Designing a nanobody against a RelE family toxin

The target is a type II toxin-antitoxin system RelE family toxin from Corynebacterium.

Target sequence: MKFTKQATKELRKIRQGNPDIFRKIRESIKDLAENPFPNGYKKLKGEDDAYRIRVGSYRVLYTVKDAELLIEVFRVGPRGDVYKHITQ

Starting nanobody, numbered sequentially along its chain: QVQLQESGGGLVQAGGSLRLSCAASGSISTILQTGWYRQAPGKQRELLASILANGKTTYADSVKDRFTISRDNAKNTVYLQINSLKPEDTAVYYCNSHISLRSGSSDEYWGQGTQVTVSS

A model of the two together, with the target as the first chain:
């Protein structure tokens, strides 16, 4: 499980501003290692190997690559923020 | 394009066994995850077992003692061994795979299903 610099920064902000949602986001991200395609996941249009899950009003954007199931979280934030540079 | 084809279903006596196959064809780089599902008439589709590309398996509690999921990477095929069959196992069995293509994109695919009928 890897996190981009942007996702790490976003998670730190969420932890500081809303610890309860941060805990839920952290648990949902941990669960991706056990199942990268949980109920309610969605494949992102226009992005190869990119997906998202929902945690309340927040979204976790990640990629899943190769037989090793390399998961990289690259965005975490409210739905209005995470899609600004991504085709939905 | 990618296609999933289930096989191995049929009519079997209670207590019997079947081996279901889910064969993937097309420009496949990696099968990231395959799940076996079933749906009986008038019921919701249920997940029975899944296998990840790294070999990790999970099972629904209702079947974990009787069903075994496995895969053959060389054949792009995932199997479901279903043992000690009961009439309540009668259903259409579907495979679902998340597949990474050689083009670099990935997507979810469903097979058409295979009928399993268990007579008492």
């Amino acid at each position: 499980m890897k996190f981009t610099k942007q996702a790490t920064k976003e998670l730190r902000k969420i932890r500081q501003g809303n610890p309860d949602i941060f805990r839920k986001i952290r648990e949902s991200i941990k669960d991706l290692a056990e199942n990268p395609f949980p109920n309610g996941y969605k494949k992102l249009k226009g992005e190869d190997d990119a997906y998202r899950i929902r945690v309340g009003s927040y979204r976790v954007l990640y990629t899943v690559k190769d037989a090793e199931l390399l998961i990289e979280v690259f965005r975490v934030g409210p739905r209005g923020d995470v899609y600004k540079h991504i085709t939905q | 394009q990618v296609q999933l084809q289930e096989s191995g279903g049929g009519l079997v006596q209670a207590g019997g066994s079947l081996r279901l196959s889910c064969a993937a064809s097309g420009s496949i780089s990696t099968i990231l995850q395959t799940g076996w599902y079933r749906q009986a008439p008038g019921k919701q589709r249920e997940l029975l077992a899944s296998i990840l590309a790294n070999g990790k398996t999970t099972y629904a509690d209702s079947v974990k003692d009787r069903f075994t999921i496995s895969r053959d990477n060389a054949k792009n095929t995932v199997y479901l061994q279903i043992n000690s069959l009961k009439p309540e196992d009668t259903a259409v069995y579907y495979c679902n795979s998340h597949i990474s293509l050689r083009s670099g994109s990935s997507d979810e695919y469903w097979g058409q299903g295979t009928q399993v009928t268990v007579s008492s």

Every structure and outcome here is a computed prediction, and none comes from a binding measurement.

Trial 1. The changes G104L and S106M were made in CDR3 of the starting design, the first parent. Gly104 had only grazed the target's Asp48 and Asp49, while Ser106 had hydrogen-bonded to the target's Asp49 and Tyr51 and, through its backbone, to Lys43. The variant ranked far lower and was dropped. It had no reliable docked position, so there were no new contacts to inspect. Methionine lacks serine's hydroxyl and suits a polar patch poorly, though the leucine may also have contributed.

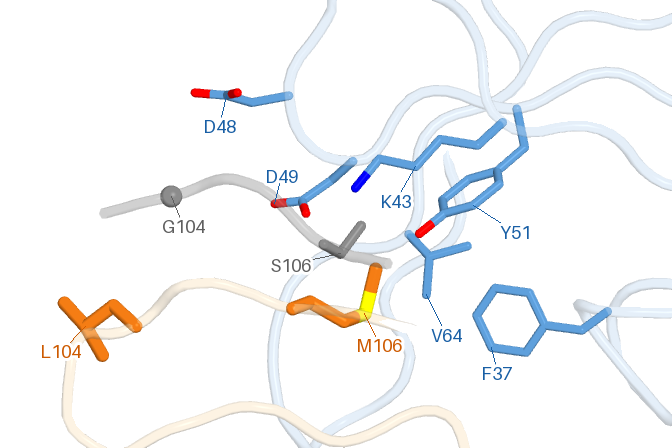
S106M and G104L near the target's Lys43, Asp48, Asp49 and Tyr51, with old side chains in gray, new ones in orange and target residues in blue. In every panel, a dashed line is a polar contact in that particular model; some don't hold up in repeat predictions, and the text doesn't count them.

Trial 2. G104F and D107S replaced the same lightly touching glycine and an aspartate that had rested against the target's Lys43. The pair was predicted to be strongly deleterious, and the parent stayed. Again the complex could not be modelled with confidence. Losing a negative charge beside a lysine is one possible cause, but its effect could not be separated from that of the phenylalanine.

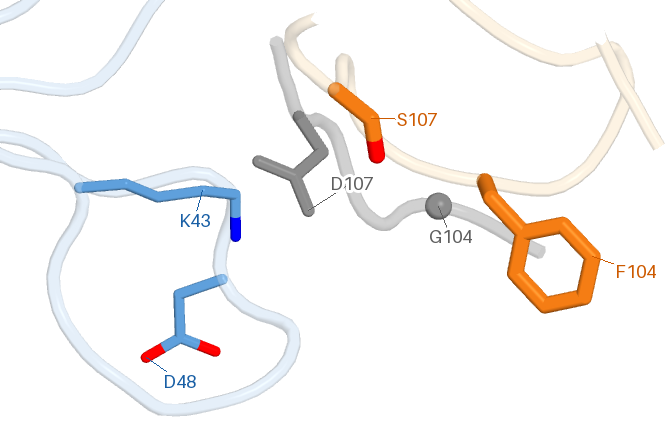
G104F and D107S with the target's Lys43 and Asp48.

Trial 3. T30I and Q33F in CDR1 were combined with H98V in CDR3. Thr30 had packed against the target's Asp66 and Ala67, and Gln33 against its Phe37. His98 had touched the target's Phe37 and Tyr41, with a hydrogen bond to the latter. This set was predicted to boost binding greatly and became the parent. The nanobody shifted on the target, so that Phe33 met Phe37 and Tyr41, Val98 met both of those and Tyr51, and Ile30 only brushed Ala67. The binder's Leu47, Asn96 and Glu108 also gained contacts, while its Leu32 and Ala53 each lost one. Nonpolar side chains probably suited the three target rings better than polar ones had, although no single change can take the credit.

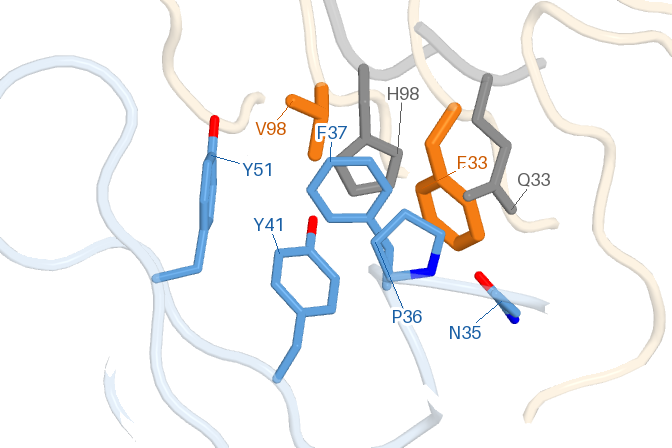
H98V and Q33F with the target's Phe37, Tyr41 and Tyr51.

Trial 4. V98N, D107N and E108Q put three amides into CDR3. Val98 had sat against the target's three aromatic rings, Asp107 against its Lys43, and Glu108 against both Lys43 and Tyr41, hydrogen-bonding to the tyrosine. The design ranked far below the parent and was set aside. Asn98 formed a hydrogen bond to the target's Tyr51 but lost Tyr41, Asn107 scarcely reached Lys43, and Gln108 kept only Tyr41. Burying a polar group among the rings and removing two acids near the lysine could both have been costly.

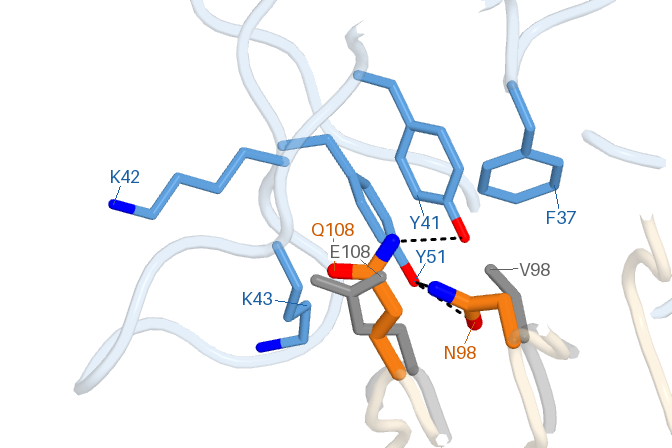
V98N and E108Q with the target's Phe37, Tyr41, Lys43 and Tyr51.

Trial 5. G104Y and S106N revisited two CDR3 positions. In the parent, Gly104 had skimmed the target's Asp49, and Ser106 had hydrogen-bonded to its Asp49 and Tyr51. The result ranked higher, and both changes were carried forward. Asn106 kept the serine's bonds, packed against Asp49 and added a hydrogen bond to the backbone of the target's Val64. Tyr104 made little more contact than glycine had. The longer reach of the amide is therefore the likelier explanation, and the tyrosine showed that position 104 could accept a large side chain.

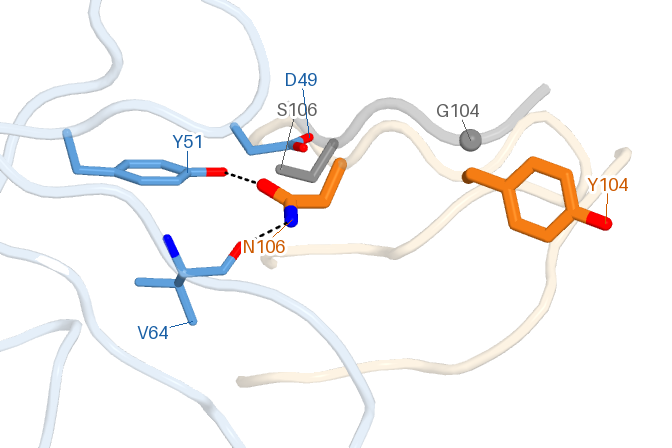
S106N and G104Y with the target's Asp49, Tyr51 and Val64.

Trial 6. S105R and E108A altered the charge of CDR3. Ser105 had made only glancing contact with the target's Asp49, whereas Glu108 had hydrogen-bonded to its Tyr41 and packed against Tyr41 and Lys43. Together the changes were predicted to be beneficial, and this design became the parent. Arg105 lay against the target's Asp48 and formed a salt bridge with it, while Ala108 retained just the packing on Tyr41. A more positive loop plausibly suited the neighboring target aspartates, and the glutamate's hydrogen bond appeared dispensable in this setting.

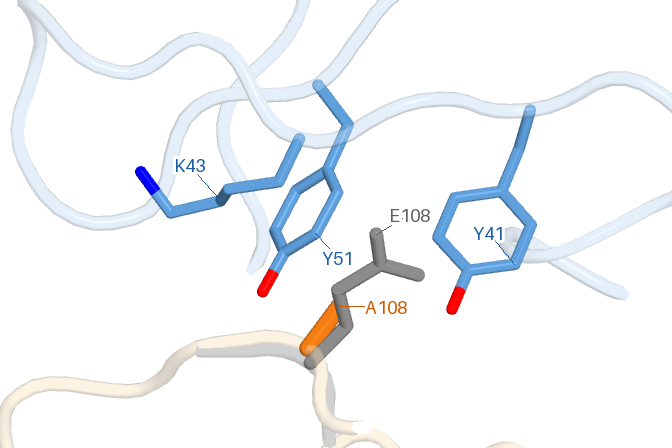
E108A with the target's Tyr41, Lys43 and Tyr51.

Trial 7. V98N was paired with N106S. Val98 had packed against the target's Phe37, Tyr41 and Tyr51, and Asn106 had bonded to its Asp49, Tyr51 and Val64. The combination was predicted to diminish binding sharply and was not kept. Asn98 again gave up Tyr41 and gained a hydrogen bond to Tyr51. Ser106 still bonded to Asp49 and Tyr51 but missed Val64, and the binder's Asn96 and Asp107 lost packing contacts. Both designs with Asn98 fared badly, suggesting that an extra hydrogen bond was a poor exchange for nonpolar packing there.

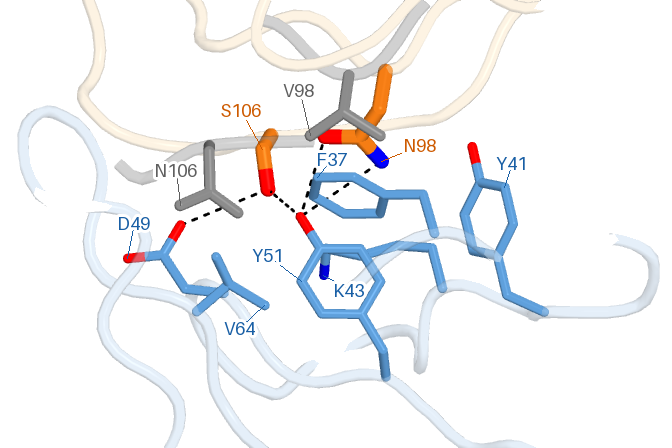
N106S and V98N with the target's Phe37, Tyr41, Asp49, Tyr51 and Val64.

Trial 8. F33M and N106F replaced the CDR1 ring lying against the target's Phe37 and the CDR3 amide bonded to its Asp49, Tyr51 and Val64. This variant ranked much lower, leaving the parent in place. No trustworthy binding arrangement emerged. A phenyl ring at 106 cannot reproduce the amide's hydrogen bonds, and flexible methionine may be a poor substitute for a flat ring at 33.

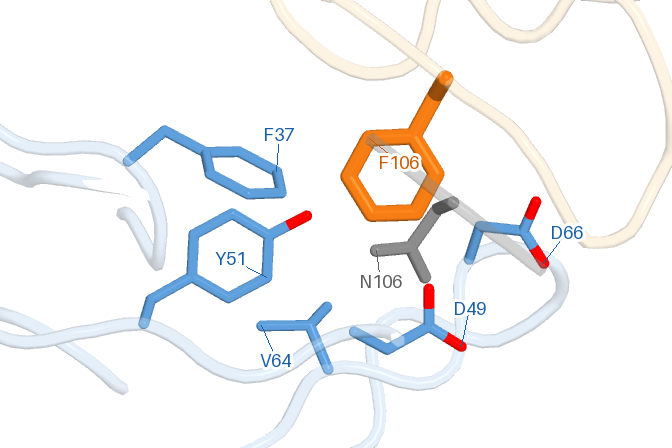
N106F with the target's Asp49, Tyr51 and Val64.

Trial 9. F33I and D107F removed an aromatic ring from CDR1 and added one to CDR3. Phe33 had contacted the target's Phe37, and Asp107 its Lys43. The predicted effect was strongly deleterious, so neither change was retained. The nanobody could not be placed with confidence. Hydrophobicity alone may not be enough at 33, where branched isoleucine has a very different shape from phenylalanine, but putting a ring in place of the acid beside Lys43 could equally have been responsible.

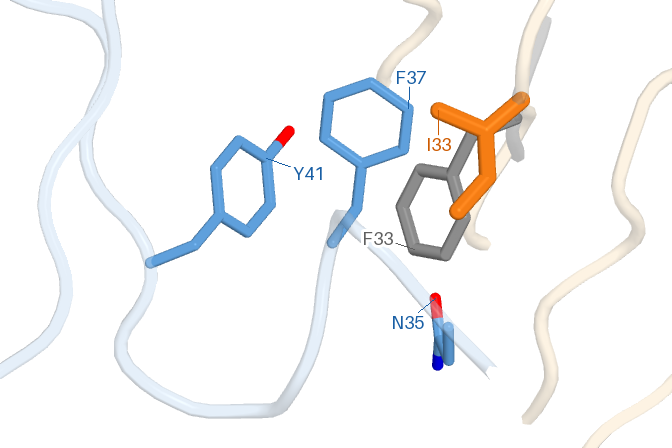
F33I with the target's Asn35, Phe37 and Tyr41.

Trial 10. L52E and A53M were both in CDR2. Leu52 had nestled against the target's Asn35, Pro36 and Leu69, while Ala53 had just reached its Ala67. The design ranked far lower and was discarded. Glu52 only skimmed the leucine's former partners and the target's Glu34, and Met53 made slight contact with Asp66 and Ala67. New hydrogen bonds from the binder's Lys56 and Ser100 did not make up the difference. An acid was probably ill suited to a site lined by proline and leucine, with another glutamate close by.

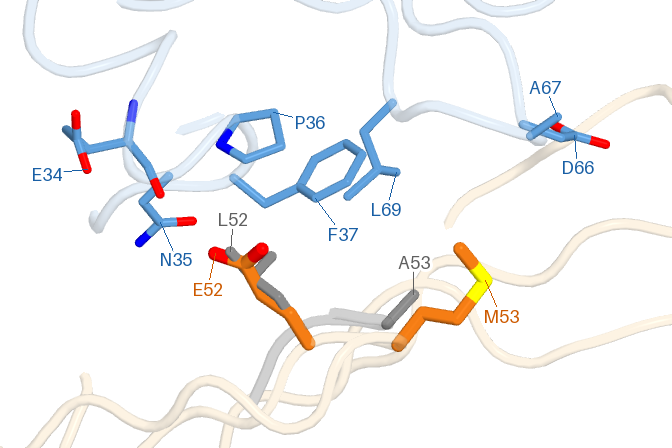
L52E and A53M with the target's Glu34, Asn35, Pro36, Asp66, Ala67 and Leu69.

Trial 11. N106D and A108V changed the asparagine bonded to the target's Asp49, Tyr51 and Val64, and the alanine resting on its Tyr41. Predicted binding was greatly diminished, and the parent was kept. Asp106 lost the hydrogen bonds and brought its negative charge close to the target's Asp49. Val108 packed against Tyr41 and Lys43 with no obvious conflict. Aspartate is nearly the same shape as asparagine, so charge repulsion and the missing amide donor seem the likeliest causes.

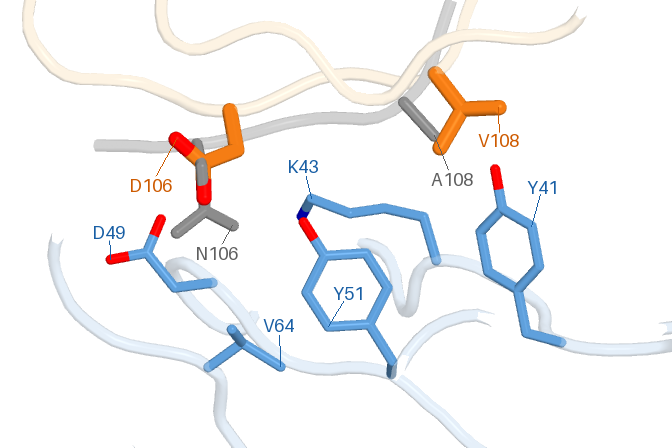
N106D and A108V with the target's Tyr41, Lys43, Asp49, Tyr51 and Val64.

Trial 12. L32H in CDR1 accompanied N106V in CDR3. Leu32 had packed against the target's Leu69, and Asn106 had held its three hydrogen-bond partners. The variant fell far lower in the ranking and went no further. Its docking was too uncertain to interpret. Each change plausibly mismatched its surroundings, with a polar histidine facing a leucine and a nonpolar valine occupying a hydrogen-bonding site.

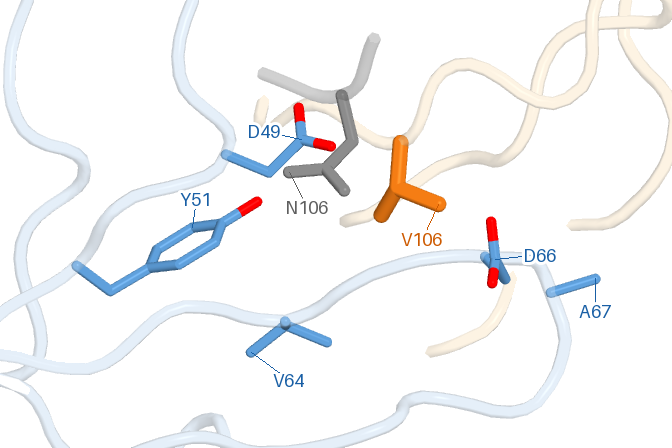
N106V with the target's Asp49, Tyr51 and Val64.

Trial 13. N106S and D107N changed adjacent CDR3 residues, the first bonded to the target's Asp49, Tyr51 and Val64 and the second lying against its Lys43. The pair ranked lower and was not adopted. Ser106 preserved the bonds to Asp49 and Tyr51 but not to Val64, and Asn107 still packed on Lys43. The missing bond or the lost charge could explain the decline. It was milder than in trial 7, which also carried N106S, adding to the suspicion that V98N had been costly there.

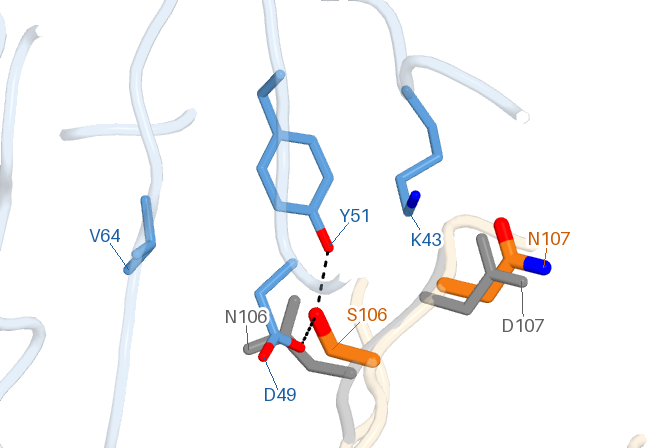
N106S and D107N with the target's Lys43, Asp49, Tyr51 and Val64.

Trial 14. F33N and N106T put small polar residues in place of the ring on the target's Phe37 and the amide at its Asp49, Tyr51 and Val64. The changes were predicted to be highly deleterious and were rejected. The model gave no dependable complex. Asn33 would offer little surface to the target's ring, while threonine, despite having a hydroxyl like serine, branches near the backbone and may fit poorly at 106.

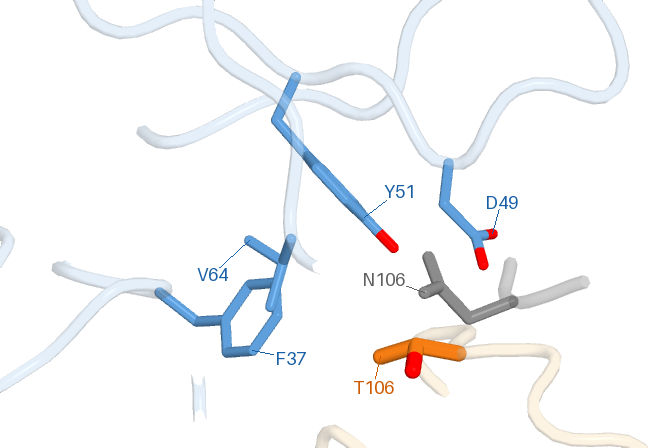
N106T with the target's Asp49, Tyr51 and Val64.

Trial 15. L52M, V98I and Y104L all introduced hydrophobic side chains. Leu52 had touched the target's Asn35, Pro36 and Leu69, Val98 its three rings, and Tyr104 only the edge of its Asp49. The design ranked far lower, so the parent remained. Met52 lost Pro36, while Ile98 and Leu104 kept the same partners as their predecessors. Elsewhere, the binder's Arg105 lost its salt bridge and Asn106 its bond to the target's Val64. Small differences in shape may have displaced CDR3, but the contacts did not reveal which change was responsible.

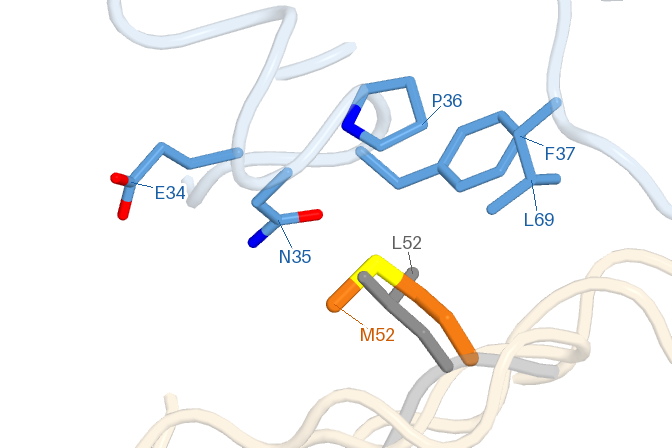
L52M with the target's Asn35, Pro36 and Leu69.

Trial 16. F33R and N106S replaced the phenylalanine against the target's Phe37 and the asparagine bonded to its Asp49, Tyr51 and Val64. They were predicted to diminish binding severely and were not carried forward. No convincing docked structure was found. Since designs with Ser106 had still docked in trials 7 and 13, suspicion fell mainly on Arg33, which would bring a long, charged side chain to a nonpolar contact.

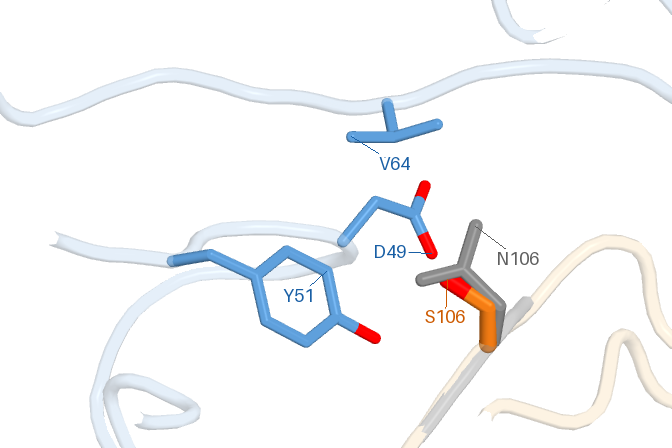
N106S with the target's Asp49, Tyr51 and Val64, shown with the variant laid onto the parent's pose.

The best design overall came from trial 6 and carried T30I, Q33F, H98V, G104Y, S105R, S106N and E108A. It ranked far higher than the start and had a confidently predicted interface.

Final sequence: QVQLQESGGGLVQAGGSLRLSCAASGSISIILFTGWYRQAPGKQRELLASILANGKTTYADSVKDRFTISRDNAKNTVYLQINSLKPEDTAVYYCNSVISLRSYRNDAYWGQGTQVTVSS

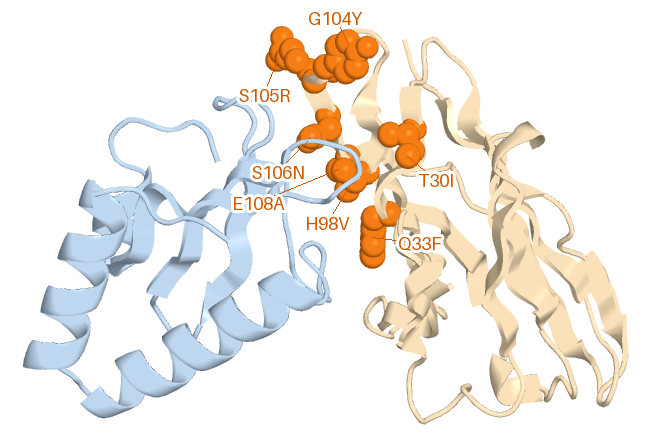
The whole final complex, with the target in pale blue, the binder in pale orange and side chains that differ from the start as orange spheres.

For this target, the predictions favor nonpolar packing against its Phe37, Tyr41 and Tyr51, supplied by phenylalanine at binder position 33 and compact valine at 98. The binder's Asn96 and Ala108 add contacts to Tyr41. Leucines at binder positions 32 and 52 cover the target's Leu69, with Leu52 also reaching Pro36, and framework Leu47 rests against the target's Asn39.

Around that patch, the predictions favor closely matched polar groups. Binder position 106 does best with a neutral amide that can reach the target's Asp49, Tyr51 and the backbone of Val64. Salt bridges run from the binder's Arg105 to the target's Asp48 and from its Lys56 to the target's Glu34, and the binder's Asp107 sits beside the target's Lys43.

The predictions argue against giving up the ring at binder position 33, placing asparagine at 98 or an acid at 52, and using acidic, nonpolar or beta-branched side chains at 106. Every trial combined changes, so these preferences are inferences, best supported at 33, 98 and 106, where the same pattern recurred.